Substitutions in an antibody Fv modelled against a YdhG-like domain-containing protein

Target: MGKSVHDLLYDIRQLGEMQFRIIEAVRAVTMETIAPLEEEVKYGGILFTSGVQFGGVFAYKEHVSVEFSQGAKLDDRYGLLEGTGKGRRHLKLRSLSDISAKKLAFYLPLALQAARNCA

Starting Fv: VH: QVQLVQSGGGVVQPGRSLKLSCLASGYDIDIFSTNWVKQRPGRGLEWIGRISGLLDIAHYNQDFKDRFTISRDKSKNTLYLQMNSLRPEDTAVYYCARTYTSSGLDWGQGTLVTVSS VL: DIQMTQSPSTLSASVGDRVTITCKASENINDYLSWYQQKPGKAPKLLIYGIYLLETGVPSRFSGSGSGTDFTLTISSLQPDDFATYYCGQNKGRLVTFGQGTKVEVK

In silico complex, binder last:
């Protein structure tokens, strides 16, 4: 089996305390917003599944990225999603306040619905 | 520095209502959900419910859903627990607690409510 | 609802003892498990989250272990400040539940 979420979080904390705090907050928001939720460590991040894989969260040197597999197809009424191409979009989070400022809880259920529509 | 400062407790008669307050400082309540937890004297912790940060949606323990309501006022960064039709078994310390890690809660100081005739 | 069962309910110990408290979940809760310390008249204090992760300021004599449904809090060498009641809590999904508590008291 691959790396556990616990092992990944330990590594992320060594990368940066802020990245660790942001990822933990993203996990909390996602779990409260999406039920059921499954998490899998892959590609150096955590993938989110609820019947279908719909996104993930990844820590980088300067930010945390929340990725939406079918983000191009969801209602981006706030215009906060970043990325180009036909499917994937993301939110870059550089602080805990970005979680609310970039409307993470608004986008999560839309990202799931978009992924379900493409399955 | 994050703090949850609670108020609004006291002694009330059975059948009455009471509204508890939880003032959050040091963070925006849109980021983290806030839970309410009951602890009867000499007893364990019993989760009442929580209200989501951004979506303003509450989820409840079924034992409390018909009498207790969780709300918030973003302009005051304050969470509330409205308790109706109070009973003697509602005598307890009530805590507000934010969810700030994937599994962990950070607690206010608690507010004592005494329901007695 | 996910039920959390702690054991023992009460534990008598002396300063210097190794103390072990267990918590069992009625179903798999992944790593959404936390431990709290509560002293009389005080709010619970977060000790450990994510099964293993120490909260800031918590002494290293506290450790967590386990997986899935079976979890353990260990105090490697009990100190006078550690006499308290301990709770596990699970936060999987939209509902939160706690164990019944374990009172650690002076032998």
């Amino acid at each position: 089996m691959g790396k556990s979420v616990h092992d990944l979080l330990y590594d992320i904390r060594q990368l940066g305390e802020m990245q660790f705090r942001i990822i933990e907050a993203v996990r909390a928001v996602t779990m409260e917003t999406i039920a059921p939720l499954e998490e899998e460590v892959k590609y150096g991040g955590i993938l989110f599944t609820s019947g279908v894989q719909f996104g993930g969260v990844f820590a980088y040197k300067e930010h945390v990225s929340v990725e939406f597999s079918q983000g191009a197809k969801l209602d981006d009424r706030y215009g906060l999603l970043e990325g180009t191409g036909k499917g994937r979009r993301h939110l870059k989070l550089r602080s805990l306040s970005d979680i609310s400022a970039k409307k993470l809880a608004f986008y999560l259920p839309l990202a799931l619905q978009a992924a379900r529509n493409c399955a | 520095q994050v703090q949850l400062v609670q108020s609004g407790g006291g002694v009330v008669q059975p059948g009455r209502s009471l509204k508890l307050s939880c003032l959050a400082s040091g963070y925006d309540i849109d980021i983290f959900s806030t839970n309410w937890v009951k602890q009867r004297p000499g007893r364990g912790l019993e989760w009442i419910g929580r209200i989501s940060g951004l979506l303003d949606i509450a989820h409840y323990n079924q034992d409390f859903k018909d009498r207790f309501t969780i709300s918030r006022d973003k302009s005051k960064n304050t969470l509330y627990l409205q308790m109706n039709s109070l009973r003697p078994e509602d005598t307890a310390v009530y805590y507000c607690a934010r969810t700030y890690t994937s599994s962990g809660l950070d607690w206010g100081q608690g507010t004592l409510v005494t329901v007695s005739s | 609802d996910i039920q959390m069962t702690q054991s023992p309910s009460t534990l008598s110990a002396s300063v210097g003892d190794r103390v072990t408290i267990t918590c069992k979940a009625s179903e798999n809760i992944n790593d959404y498990l936390s431990w709290y310390q509560q002293k009389p008249g005080k709010a619970p204090k977060l000790l450990i989250y994510g099964i293993y992760l120490l909260e800031t300021g918590v002494p290293s004599r506290f450790s967590g272990s386990g997986s899935g449904t079976d979890f353990t809090l260990t105090i490697s060498s009990l100190q006078p400040d550690d006499f308290a009641t301990y709770y596990c809590g699970q936060n999987k999904g939209r509902l939160v539940t706690f164990g019944q508590g374990t009172k650690v008291e002076v032998k």

The site was a largely helical face of the target. The heavy chain met target Glu24, Arg27, Glu32 and the stretch from Leu96 to Ala105, while the light chain reached His6, Phe20, Arg21, Arg27, Met31 and Glu39. Antibody residues are numbered sequentially along each chain and labelled by chain; the rest are the target's. Every structure and binding effect here was computed, not measured.

Step 1 paired heavy-chain I31Y (CDR-H1) with light-chain K92I (CDR-L3). The isoleucine had packed on Ser97, and the lysine had grazed Met31. The variant was expected to bind less tightly than the starting design. The tyrosine lay against Ala25 and Ile99 in a shifted pose, and light-chain Asp31 lost its salt bridge to Arg27. The ring may have been too bulky.

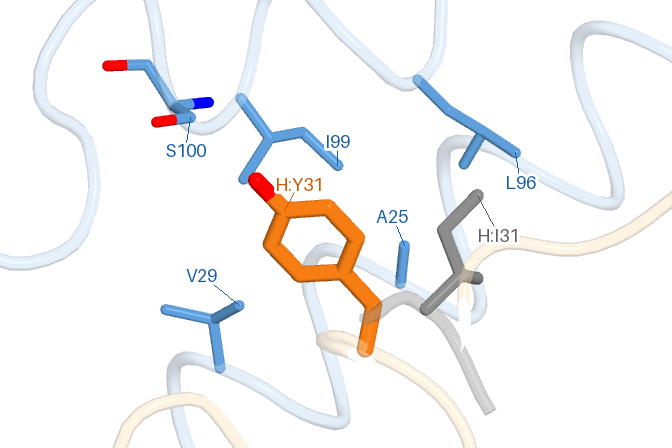
Heavy-chain I31Y near Ala25 and Ile99, with the old binder laid onto the new pose (old side chain gray, new orange, target blue). Dashes in these pictures mark polar contacts in a single prediction; a bond that most other predictions lack is treated as absent in the text.

Step 2 made heavy-chain L54Q (CDR-H2) and Y100L (CDR-H3), plus light-chain L95I. Only heavy-chain Leu54 had a firm contact, on Lys103. With these substitutions, the modelled binder appeared to bind more tightly, and it became the running best. The glutamine kept Lys103 and hydrogen-bonded to the Ser100 backbone. The other new residues made no lasting contact, so the amide was the likeliest contributor.

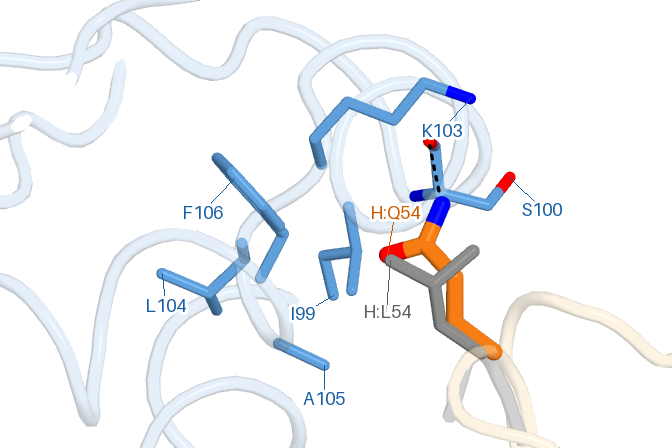
Heavy-chain L54Q near Ser100 and Lys103.

Step 3 combined heavy-chain L100E with light-chain G50K and R94D. Of the old residues, only the arginine had engaged the target, hydrogen-bonding to the backbone of Glu32 and Thr33. Once modelled, the set appeared to impair binding severely. No reliable pose emerged. Aspartate cannot donate those bonds and might have been repelled by Glu32.

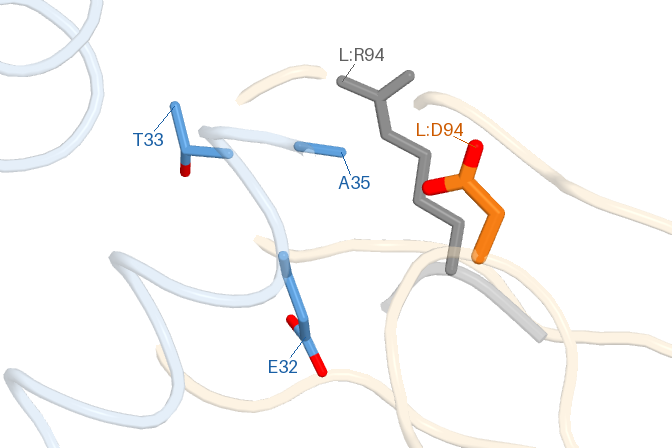
Light-chain R94D with Glu32 and Thr33.

Step 4 introduced heavy-chain R50I with light-chain Y32R and G50I. The arginine had formed a salt bridge with Glu32, the tyrosine had packed on Met31 and hydrogen-bonded to Glu39, and the glycine had been free. Against the running best, the variant roughly tied on predicted affinity and was not kept. The Glu32 bridge vanished, but light-chain Arg32 paired with Glu39, despite nearby Arg27, and light-chain Ile50 packed on Leu9 and Glu24. Gains plausibly offset losses.

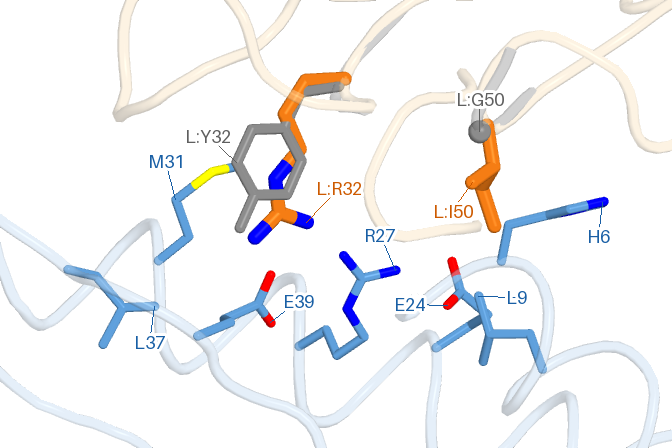
Light-chain Y32R and G50I near Leu9, Glu24, Met31 and Glu39.

Step 5 made light-chain D31I and Y32L in CDR-L1, where the aspartate had bridged to Arg27 and the tyrosine had met Met31 and Glu39. In our computational screen, the pair was predicted to weaken binding sharply. The complex could not be placed with confidence, perhaps because aliphatic side chains offered these charged residues no partner.

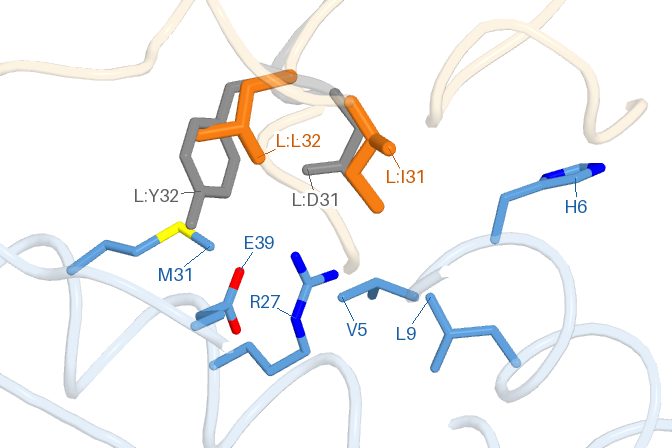
Light-chain D31I and Y32L with Arg27, Met31 and Glu39.

Step 6 tried heavy-chain F32Y and S102T with light-chain L53N. The phenylalanine had packed on Leu96, the serine had hydrogen-bonded to Glu24 and Arg27, and the leucine had rested on Phe20. What this did to predicted binding was weaken it. The threonine kept a hydrogen bond to Glu24 but lost the backbone one and the bond to Arg27. Packing on Leu96 and Phe20 also loosened, suggesting that more polar residues suited those hydrophobic spots poorly.

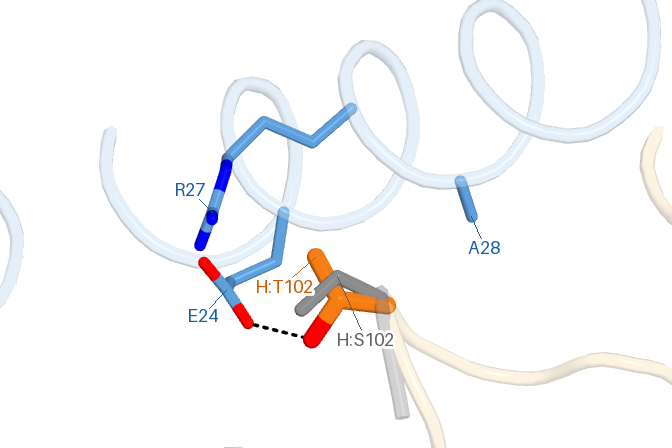
Heavy-chain S102T beside Glu24 and Arg27.

Step 7 made heavy-chain S33G and L55I, replacing a serine hydrogen-bonded to Glu32 and a leucine packed on Ala105. The variant was expected to bind far less tightly than the running best. Both target residues stayed in contact, Glu32 now through the glycine backbone, but heavy-chain Phe32 left Leu96 and heavy-chain Gln54 lost its Ser100 bond. Added flexibility or altered branching may have unsettled these loops.

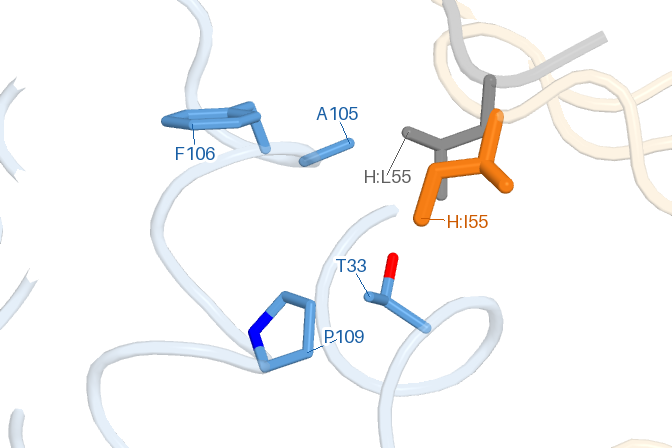
Heavy-chain L55I near Thr33 and Ala105.

Step 8 paired heavy-chain R50F with light-chain R94K. One arginine had bridged to Glu32, and the other had bonded to the backbone of Glu32 and Thr33. With this pair, the modelled binder appeared to bind less tightly. Both replacements merely packed on Glu32, so polar bonds had been lost without evident compensation.

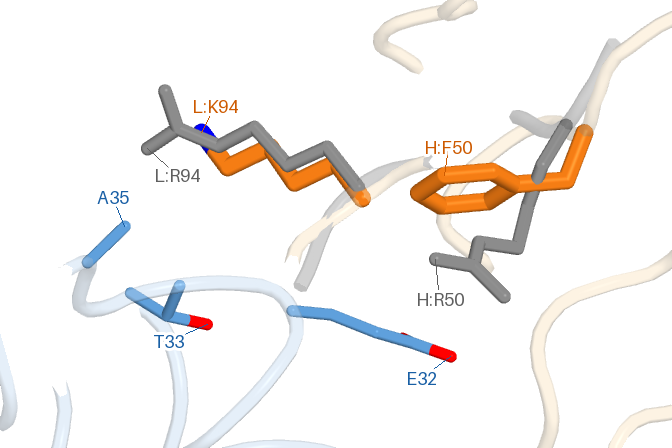
Light-chain R94K and heavy-chain R50F around Glu32.

Step 9 combined heavy-chain L55Q and T99I with light-chain T56V. The leucine had covered Ala105, heavy-chain Thr99 had brushed Ala28 and Glu32, and light-chain Thr56 had hydrogen-bonded to Arg21. Modelled together, they appeared to impair binding greatly. The isoleucine packed on Ala28, but the glutamine only skimmed Ala105, valine had no hydroxyl for Arg21, and the Ser100 bond disappeared. Any of these losses could have mattered.

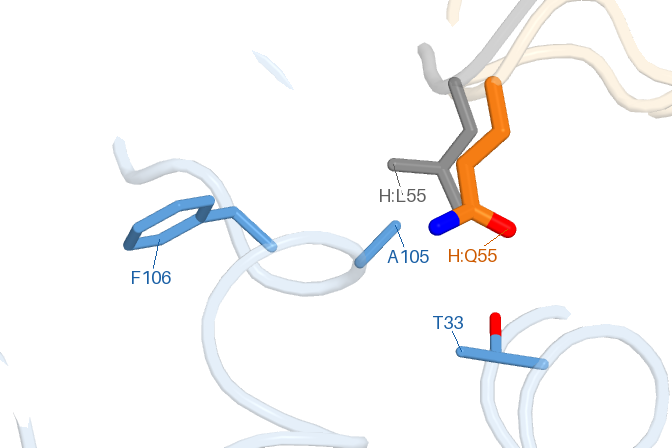
Heavy-chain L55Q near Thr33 and Ala105.

Step 10 made heavy-chain Q54E and T101S. The glutamine had held Ser100 and Lys103, while the threonine had lightly touched Arg21, Glu24 and Ala28. Against the running best, the variant lost heavily on predicted affinity. The serine packed on Glu24, the glutamate shifted to Ala105, and light-chain Glu55 and Thr56 released Arg21. Glutamate lacks the amide donor, which probably cost it the Ser100 bond.

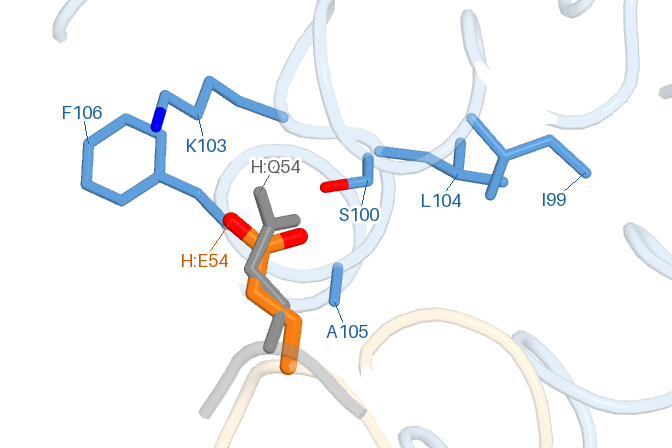
Heavy-chain Q54E near Ser100, Lys103 and Ala105.

Step 11 combined heavy-chain T101S and S102A with light-chain N30R. The threonine had sat loosely by Glu24, the serine had bonded to Glu24 and Arg27, and the asparagine had made no lasting contact. The set was predicted to strengthen binding and became the running best. Heavy-chain Ser101 packed on Glu24, and heavy-chain Ala102 kept the backbone bond to Glu24 and the packing on Arg27, so the hydroxyl seemed dispensable. The arginine reached Glu38 and the Leu37 backbone, and its salt bridge was a plausible source of the gain. The presence of T101S here also pointed to Q54E as the liability in step 10.

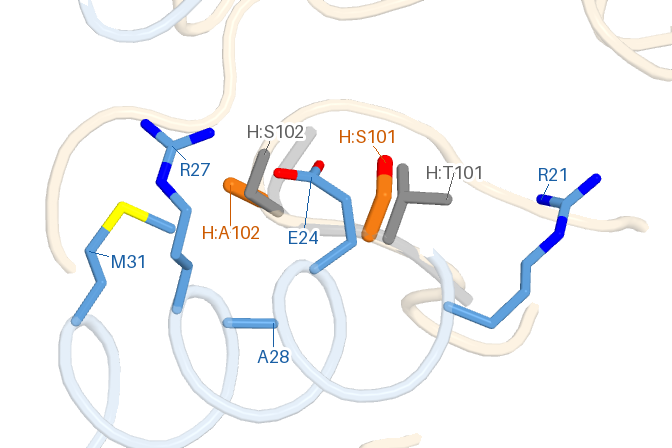
Heavy-chain S102A and T101S beside Glu24 and Arg27.

Step 12 made light-chain R30L and D31L, replacing the partners of Glu38 and Arg27. The predicted effect on binding was a steep weakening. The first leucine grazed Leu37 and the second packed on Val5. As in step 5, hydrophobic residues seemed poor replacements on this charged patch.

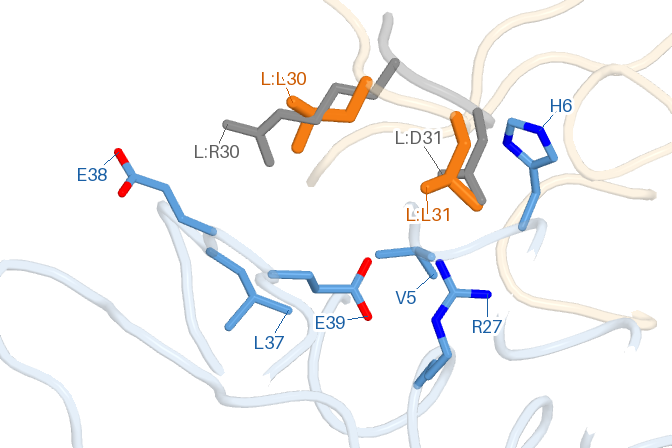
Light-chain D31L and R30L near Val5, Arg27, Leu37 and Glu38.

Step 13 tried heavy-chain R50N with light-chain Y52D and G93Y. The arginine had bridged to Glu32, the tyrosine had packed on His6, and the glycine had brushed Met31. The variant was expected to bind much less tightly than the running best. The aspartate hydrogen-bonded to His6, but the asparagine lost Glu32 and the new tyrosine gained nothing on Met31. Bonds to Glu24 and Arg21 also lapsed, suggesting wider disturbance.

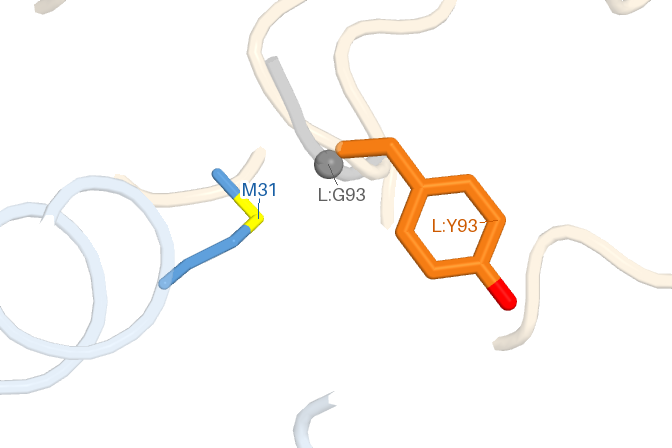
Light-chain G93Y beside Met31.

Step 14 made light-chain Y52A and R94N. The tyrosine had lain on His6, and the arginine had bonded to the backbone of Glu32 and Thr33. With these substitutions, the modelled binder appeared to bind more tightly, and they were carried forward. The alanine scarcely reached His6, while the asparagine packed on Glu32 and kept the bond to its backbone. A compact neutral donor may have fitted better, though the contacts did not clearly explain the gain.

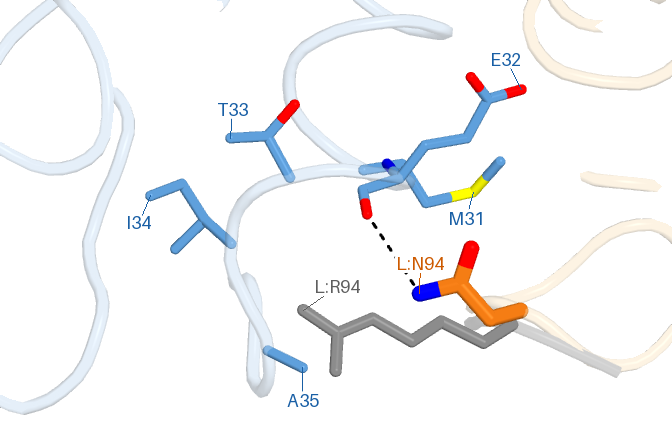
Light-chain R94N near Glu32 and Thr33.

Step 15 paired heavy-chain L100I with light-chain A52S, at positions that had only grazed Arg21 and His6, respectively. In the model, binding appeared essentially unaffected, and the running best stood. Both new residues stayed peripheral, which probably explained the tolerance, although heavy-chain Gln54 gained a bond to the Ala105 backbone.

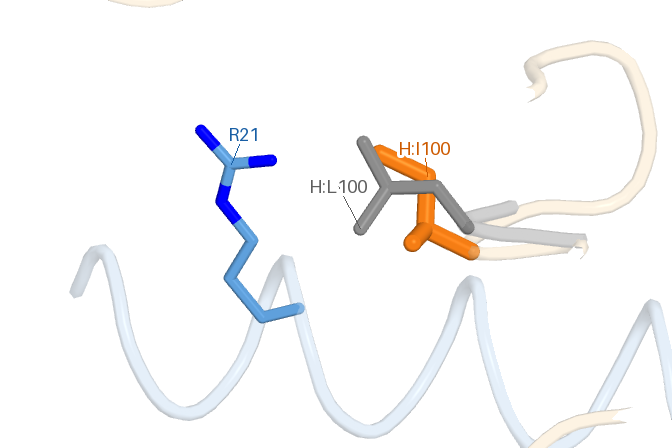
Heavy-chain L100I beside Arg21.

Step 16 combined heavy-chain R50S and T99S with light-chain Y32D. The arginine had bridged to Glu32, the threonine had brushed Ala28 and Glu32, and the tyrosine had engaged Met31 and Glu39. Against the running best, the variant lost by a wide margin on predicted affinity. No dependable pose was found. Unlike step 4, this removed the Glu32 bridge while putting a negative charge where Glu39 could repel it.

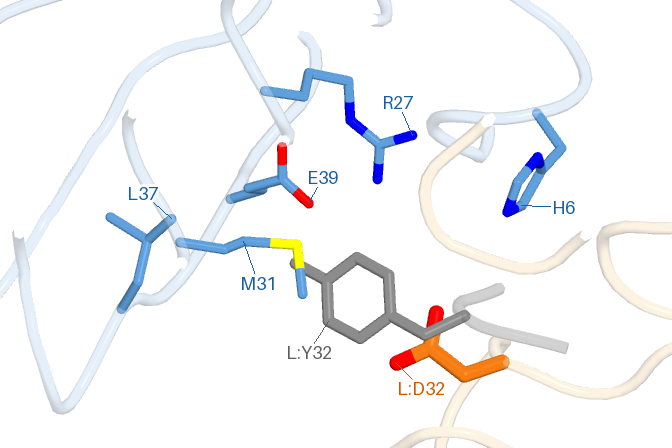
Light-chain Y32D with Met31 and Glu39.

The best design overall came from step 14 and was predicted to bind far more tightly than the start, with a confidently modelled interface. It carried heavy-chain L54Q, Y100L, T101S and S102A, and light-chain N30R, Y52A, R94N and L95I.

Final Fv: VH: QVQLVQSGGGVVQPGRSLKLSCLASGYDIDIFSTNWVKQRPGRGLEWIGRISGQLDIAHYNQDFKDRFTISRDKSKNTLYLQMNSLRPEDTAVYYCARTLSASGLDWGQGTLVTVSS VL: DIQMTQSPSTLSASVGDRVTITCKASENIRDYLSWYQQKPGKAPKLLIYGIALLETGVPSRFSGSGSGTDFTLTISSLQPDDFATYYCGQNKGNIVTFGQGTKVEVK

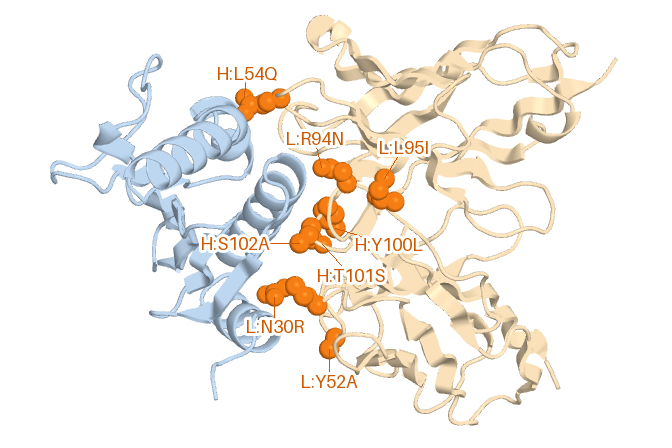
The final complex, with the target pale blue, the binder pale orange and side chains differing from the start as orange spheres.

Substitutions always came in groups, so preferences at single positions remained inferences. In CDR-L1, the predictions favored complementary charges: light-chain Arg30 for Glu38 and Asp31 for Arg27, with light-chain Tyr32, or possibly arginine, covering Met31 and bonding to Glu39. Around Glu32 they favored heavy-chain Ser33 and Arg50 and light-chain Asn94; losing that arginine was tolerated only alongside new contacts elsewhere. They also favored a neutral amide at heavy-chain 54 for the Ser100 backbone, and small residues at heavy-chain 101 and 102 against Glu24 and Arg27.

The favored hydrophobic contacts were heavy-chain Ile31 and Phe32 by Leu96, heavy-chain Leu55 on Ala105, and light-chain Tyr49 and Leu53 on Phe20, while light-chain Glu55 and Thr56 held Arg21. The predictions argued against aliphatic replacements in CDR-L1, acids at heavy-chain 54 or light-chain 32 and 94, extra bulk at heavy-chain 31, and polar residues in place of those hydrophobic contacts.